# Designing a minibinder for an NlpC/P60 domain-containing protein

The target is an NlpC/P60 domain-containing protein from Betaproteobacteria, possibly one domain of it: MQKHLPLLLVILFSACVSSRPGASSYQTGQADPAMNELAVYAISLAGTPYKYGGMSPESGFDCSGFVGHVFKQTLGESLPRSTAEISRRGVKLDEDSLLPGDLVFYNTLNRSYSHVGIYLGDGQFIHSPSTGKSVTVVNMNESYWRKRYNGARRIKP

The starting binder has 86 residues and three helices: SRSEAREILELFKKFMSKKDFKEYQKYKRKLRKARRKIRKAKKNGKNKKKYEKYRREFRSIQKEFRAFLRSKSPLYEEYRKKYRKQ

Computed backbone of the complex, before any changes:
Amino acid sequence: MQKHLPLLLVILFSACVSSRPGASSYQTGQADPAMNELAVYAISLAGTPYKYGGMSPESGFDCSGFVGHVFKQTLGESLPRSTAEISRRGVKLDEDSLLPGDLVFYNTLNRSYSHVGIYLGDGQFIHSPSTGKSVTVVNMNESYWRKRYNGARRIKP
Amino acid sequence: SRSEAREILELFKKFMSKKDFKEYQKYKRKLRKARRKIRKAKKNGKNKKKYEKYRREFRSIQKEFRAFLRSKSPLYEEYRKKYRKQ
């Protein structure tokens, strides 16, 4: 298969393969005021009780209810109700590409994408964990969370 | 736990002025009290109007708190830029 001239064409085509210039790593968390507002609001909800099926700060949150509330209030973004559906939204990320405001997913119920939190930077995320607990910040490098990591998503504004 | 709550408290101290942090704590106290009223009214089950009143009061305080936090988010951005480089 000889054709080729096309080193130049391939390069041009490969440059066009860069999927979304506007979806580059520069957009989120570093200079994006909306993601800073999102992070500050998420942190301010610390201490809110966990509630199974909960979606409000006055009655409590489950894990996806917490994330959905934060995104709705700060970005006007309506995320799906379930963690599994949220895990299919936005752009998939490698762990090395995480920025504040990105979603992190965990297998906590022997099911992929059964738990979700909001990345805050510096290996930390905030979440509504489980019955009897409250919204809190945890370190991704703790053994429990490291073993259960299921990937990450960036929800664009 | 309590140590995790302290970490979050220390984070907010790092990017807010002393005055703003006192206001932040005041909102947090108001919301805790309001949530407690809601919980008690639900437990009694006797007066649906009181339960709904307390929920509206919570949401009003929360709305003010969100406006306050939005006004402080540029300070968080400055904090993140500083510590991101390190």
């Amino acid at each position: 298969m000889q054709k080729h001239l096309p080193l130049l064409l391939v390069i041009l085509f490969s440059a066009c393969v860069s999927s979304r210039p506007g979806a580059s790593s520069y957009q989120t968390g570093q200079a994006d005021p909306a993601m800073n507002e999102l992070a500050v609001y998420a942190i301010s909800l610390a201490g809110t009780p966990y509630k199974y099926g909960g979606m409000s700060p006055e009655s409590g949150f489950d894990c996806s209810g917490f994330v959905g509330h934060v995104f709705k209030q700060t970005l006007g973004e309506s995320l799906p109700r379930s963690t599994a559906e949220i895990s299919r939204r936005g752009v998939k990320l490698d762990e090395d590409s995480l920025l504040p405001g990105d979603l992190v997913f965990y297998n906590t119920l022997n099911r992929s994408y059964s738990h979700v939190g909001i990345y805050l930077g510096d290996g930390q995320f905030i979440h509504s964990p489980s019955t009897g607990k409250s919204v809190t910040v945890v370190n991704m490098n703790e053994s429990y969370w490291r073993k259960r990591y299921n990937g990450a998503r960036r929800i664009k504004p | 736990s309590r140590s995790e709550a302290r970490e979050i408290l220390e984070l907010f101290k790092k990017f807010m002025s002393k005055k703003d942090f006192k206001e932040y704590q005041k909102y947090k106290r108001k919301l805790r009290k309001a949530r407690r009223k809601i919980r008690k009214a639900k437990k009694n089950g006797k007066n649906k109007k009181k339960y709904e009143k307390y929920r509206r009061e919570f949401r009003s305080i929360q709305k003010e708190f969100r406006a306050f936090l939005r006004s402080k988010s540029p300070l968080y951005e400055e904090y993140r830029k500083k510590y991101r480089k390190q």

The site centers on a target helix bearing V40, Y41, I43 and S44, which the binder covers with L11, F12, F15, F65, L69 and Y76. Around it, the acidic target residues E37, E58 and D122 pair with binder arginines.

All structures and binding effects here are computed, and none is an experimental measurement. Each mutant is built from and compared with the reference, the best design so far. Residues are the binder's unless marked as the target's.

## 1. What do I8V, K14S, K28R and E77G do together?

The mutant is predicted to be neutral, so the starting design remains the reference. The smaller V8 still packs against target A46 and V137 and adds target I43. R28 keeps a hydrogen bond to the backbone of target A46 but loses the one to S44, and G77 gives up the bond to target N36. Position 14 makes no lasting contact either way. These changes appear to be minor or to cancel.

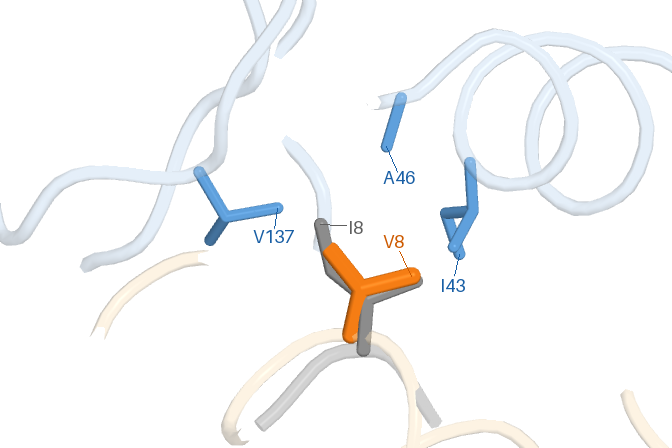
I8V near target I43, A46 and V137, with the old side chain gray, the new one orange and the target's residues blue. Only one of the repeated predictions is pictured each time, with dashes for its possible hydrogen bonds; the text counts only contacts that most of the models share.

## 2. How does the binder fare with L11K, F58V, R59H and R80L?

Predicted affinity decreases sharply. K11 trades hydrophobic packing on target I43 for a hydrogen bond to target Q124, and V58 loses most of the phenylalanine's contact with target P57 and E58. H59 and L80 give up salt bridges to target E58 and D122, with L80 resting on target P100 instead. The binder shifts, plausibly because anchors at both ends of the site go at once.

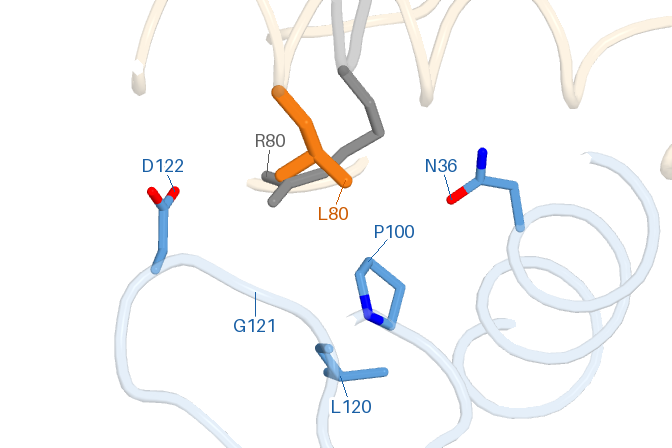
R80L beside target P100, L120, G121 and D122.

## 3. What follows from L11M, Y24F, F58N and R80Y?

This mutant comes out behind in the prediction. M11 leaves target I43, while F24, like the tyrosine, only grazes target S44. N58 replaces ring packing with a hydrogen bond to target E58, and Y80 exchanges the salt bridge to target D122 for packing on P100 and G121. The new contacts seem not to repay those lost.

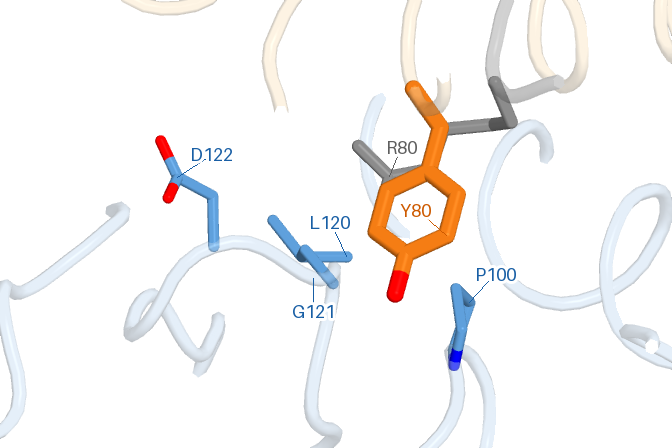
R80Y with target P100, L120, G121 and D122.

## 4. What is the effect of E4K, R59Q, R66N and E77Y?

The combination is predicted to be strongly deleterious. K4 abandons target T136 for packing on V138 and a salt bridge to E142. Q59 reduces the salt bridge with target E58 to a hydrogen bond, and the shorter N66 keeps target Y41 but loses Q73. Y77 packs on target N36 without hydrogen bonding. Removing arginines near an acidic surface may be costly, though no mutation is isolated.

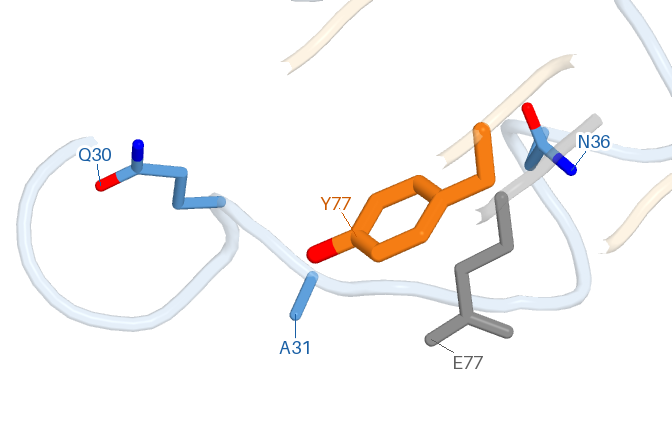
E77Y near target Q30, A31 and N36.

## 5. Where do F15V, R35Y, R59N and S73T lead?

The mutant falls far behind in the prediction, and its placement on the target is uncertain. In the reference, F15 packs on target V40, R35 holds the target loop at P49 and P57, R59 pairs with target E58, and S73 sits against target E37. Any of these may be disturbed, but there are no reliable new contacts to inspect.

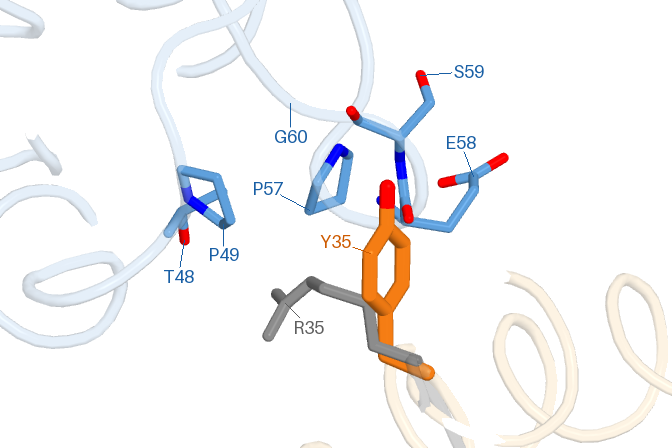
R35Y laid onto the reference pose, near target P49, P57 and E58.

## 6. What happens with I8F, Y24E and F58Y?

Predicted affinity drops steeply, and no dependable binding mode emerges. I8 fits against target A46 and V137, where a phenyl ring might be too bulky. The other mutations put a charge near target S44 and a hydroxyl on the ring that meets target P57 and E58. Their shares of the loss are unknown.

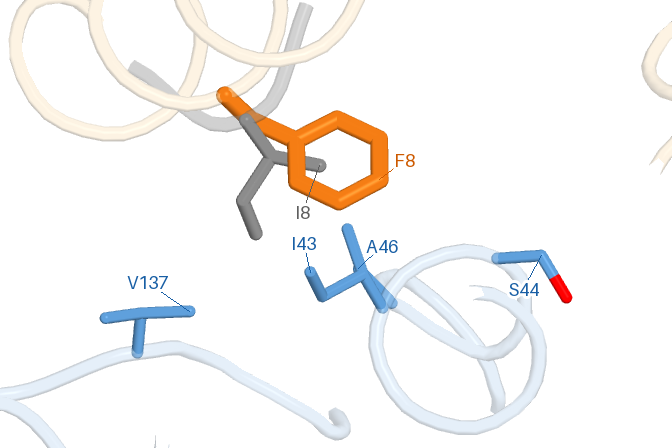
I8F laid onto the reference pose, among target I43, S44, A46 and V137.

## 7. How do A5M, L11I and S73A change the picture?

They come out ahead in the prediction, and all three enter the new reference. M5 just reaches target G47, I11 has only slight contact with target I43, and A73 packs on target E37 as the serine did. Elsewhere, E7 gains a hydrogen bond to target Q124 and F12 loses target V40. Alanine favors helices more than serine does, which may help, but the contacts offer no clear explanation.

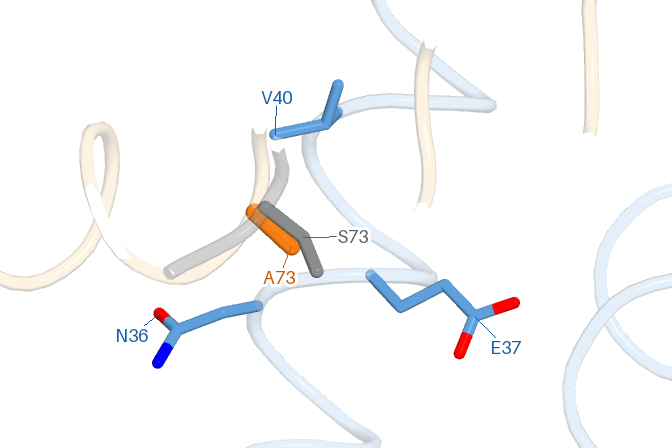
S73A beside target N36, E37 and V40.

## 8. What does Y83K do on its own?

Predicted affinity increases, and K83 joins the reference. Neither side chain has a persistent target contact here. M5 now packs on target G47, while E7 loses its bond to target Q124 and Y76 leaves target N36. The gain belongs to this mutation, yet the contacts do not account for it. Added positive charge may suit the acidic site at a distance.

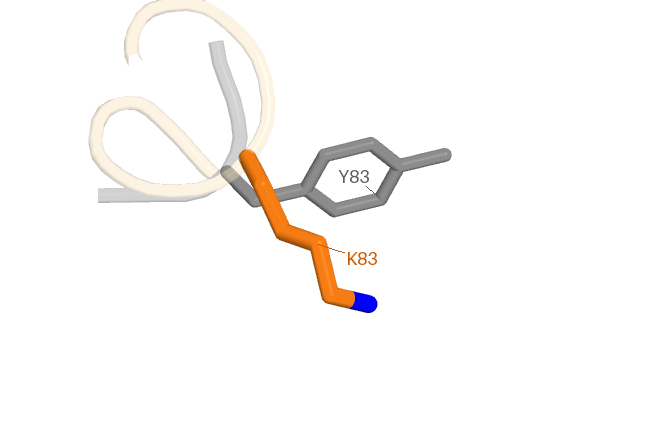
Y83K, with no target residue close enough to be drawn.

## 9. What difference does R70K make?

It is predicted to be neutral and is not kept. K70 still packs on target E37 but lacks the arginine's salt bridge. Meanwhile, K83 forms a salt bridge with target D122, and Y76 returns to target N36. The pairing with target E37 therefore seems dispensable, or at least replaceable.

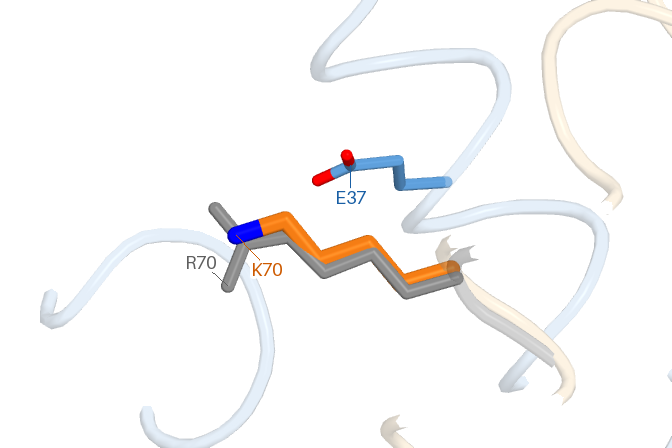
R70K next to target E37.

## 10. What comes of Y24S, R35Y and F58D?

The set is predicted to be deleterious. S24 loses the faint contact with target S44. Y35 packs on target P57 and E58 but gives up the hydrogen bond to the P57 backbone. D58 replaces a packed ring with a negative charge close to target E58. Repulsion is a likely contributor, although it is not tested alone.

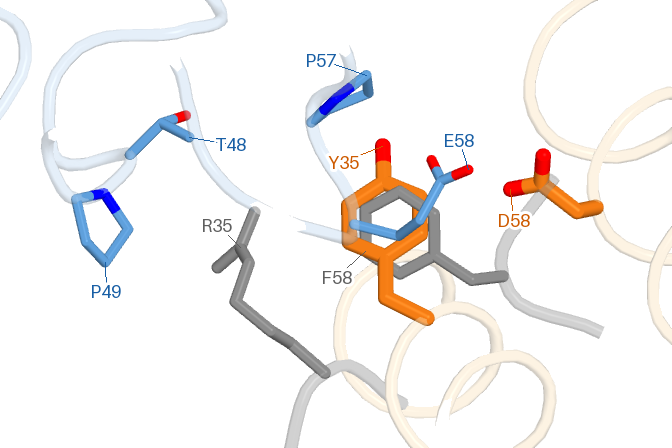
R35Y and F58D near target T48, P49, P57 and E58.

## 11. How do F12W, Y24Q, R55K and R66Q compare with the reference?

The two designs are about level in the prediction, so the reference stands. The larger W12 keeps target I43 and S44 and extends to V40, while Q24 has no lasting contact. K55 loses the salt bridge to target E58. Q66 retains packing on target Y41 and a hydrogen bond to the backbone of target Q73. Wider hydrophobic coverage may offset the lost charge pair.

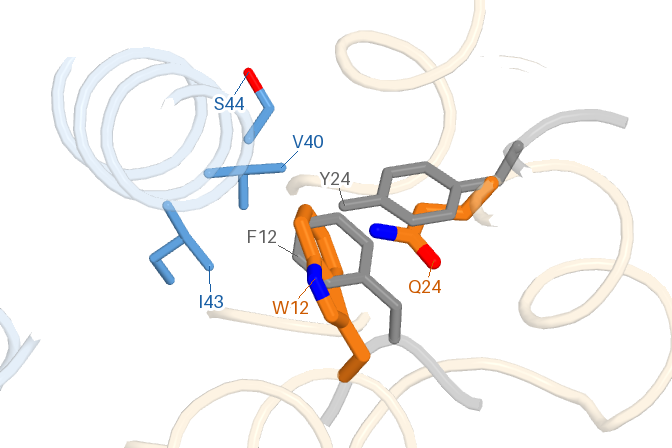
F12W and Y24Q with target V40, I43 and S44.

## 12. What results from F12N, Y24L and A73R?

A large decrease in affinity is predicted, and the binder cannot be placed with confidence. N12 puts a small polar group where a ring covered target I43 and S44, and L24 alters a marginal contact. R73 brings a long side chain to where alanine sat against target N36 and E37. Lost packing and crowding are both plausible causes.

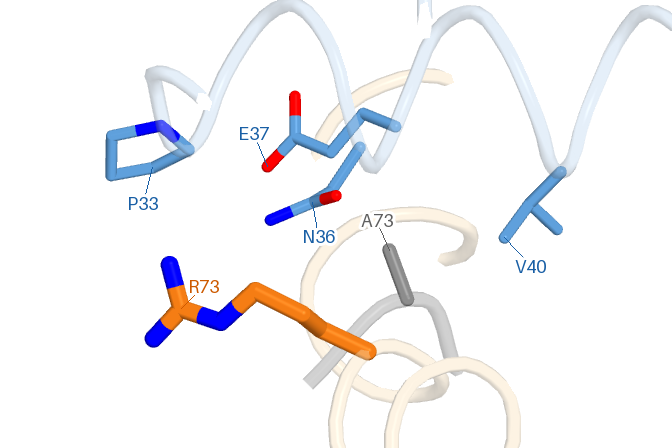
A73R near target P33, N36, E37 and V40.

## 13. How does the interface respond to R70Y, A73H and R84F?

The mutant comes out far behind in the prediction. Y70 and H73 both pack on target E37, but the salt bridge is gone, as is position 73's contact with target N36. F84 gains target G121 and D122. The binder shifts, with F12 leaving target S44 and F15 leaving target V40. Since R70K loses the same salt bridge at no predicted cost, added bulk is a likelier explanation.

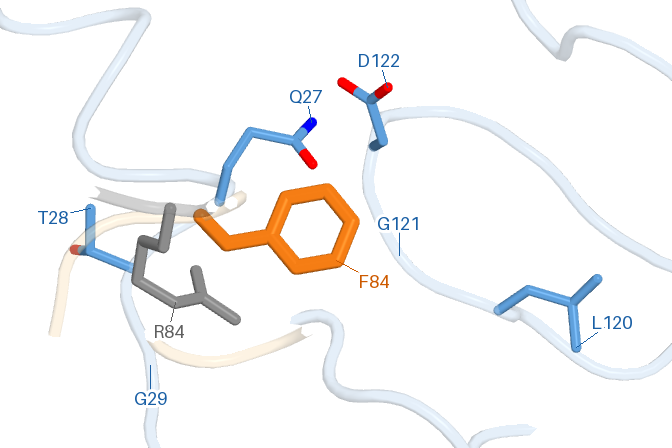
R84F near target T28, G121 and D122.

## 14. What do E4D, I8V and E77A bring?

Predicted affinity decreases. D4 keeps the hydrogen bond to target T136, and V8 retains target A46 and V137 but loses I43. A77 drops the hydrogen bond to target N36. Mutant 1 also carries I8V and loses that bond, yet is predicted to be neutral, so these contacts leave the decline unexplained.

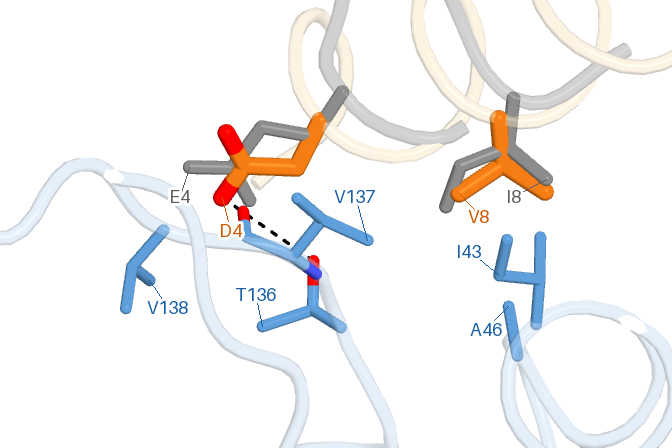
I8V and E4D with target I43, A46, T136 and V137.

## 15. What happens when E7K, I8A, R70K and E77G are combined?

The combination is predicted to be beneficial and becomes the reference. K7 packs on target V137, where E7 had no stable contact. A8 only brushes target I43, A46 and V137. K70 stays on target E37 without a salt bridge, and G77 releases its bond to target N36. The backbone of E4 now hydrogen bonds to target T136, and F12 regains target V40 as F15 loses it. A smaller residue at 8 may let the first helix settle differently, and removing glutamates may suit the acidic site, but neither idea is isolated.

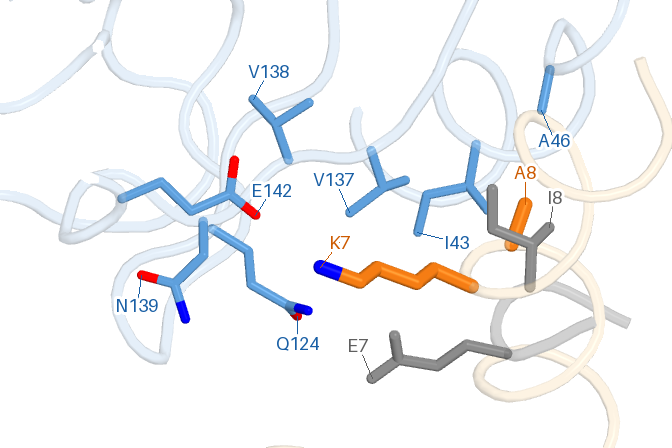
I8A and E7K near target I43, A46, Q124 and V137.

## What this target wants from a binder

Mutant 15 is the best design overall, far ahead of the start in the prediction and with a confidently modelled interface. It carries A5M, E7K, I8A, L11I, R70K, S73A, E77G and Y83K: SRSEMRKALEIFKKFMSKKDFKEYQKYKRKLRKARRKIRKAKKNGKNKKKYEKYRREFRSIQKEFRAFLKSKAPLYGEYRKKKRKQ

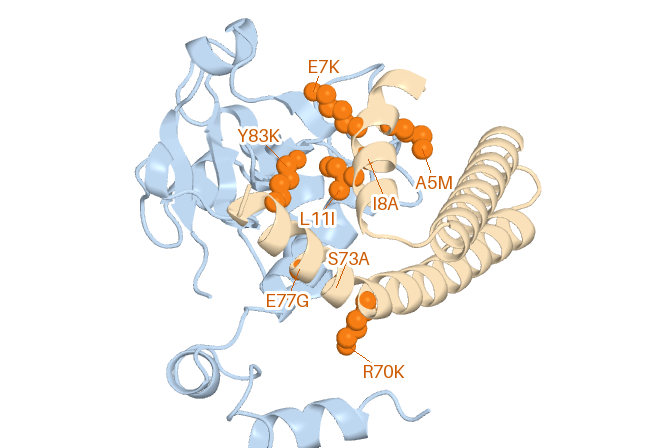
The final complex, with the target pale blue, the binder pale orange and side chains that differ from the start as orange spheres.

Most mutations are tested in groups, so preferences at single positions are inferences. The predictions favor hydrophobic cover over target V40, I43 and S44, supplied by I11, an aromatic residue at 12, F65, L69 and Y76. They also favor keeping F58 against target P57 and E58.

Around this core, they favor positive side chains: R35 and R59 at the target loop bearing E58, and R80 and K83 at target D122. Position 70 accepts arginine or lysine. At the edges, the best design keeps E4 by target T136, places K7 on target V137, and uses K28 and R66 to hydrogen bond to the target backbone.

Finally, the predictions favor small residues at 8, 73 and 77. They argue against bulky side chains at those positions, a small polar residue at 12, a negative charge at 58, and replacing R59 or R80 with uncharged residues.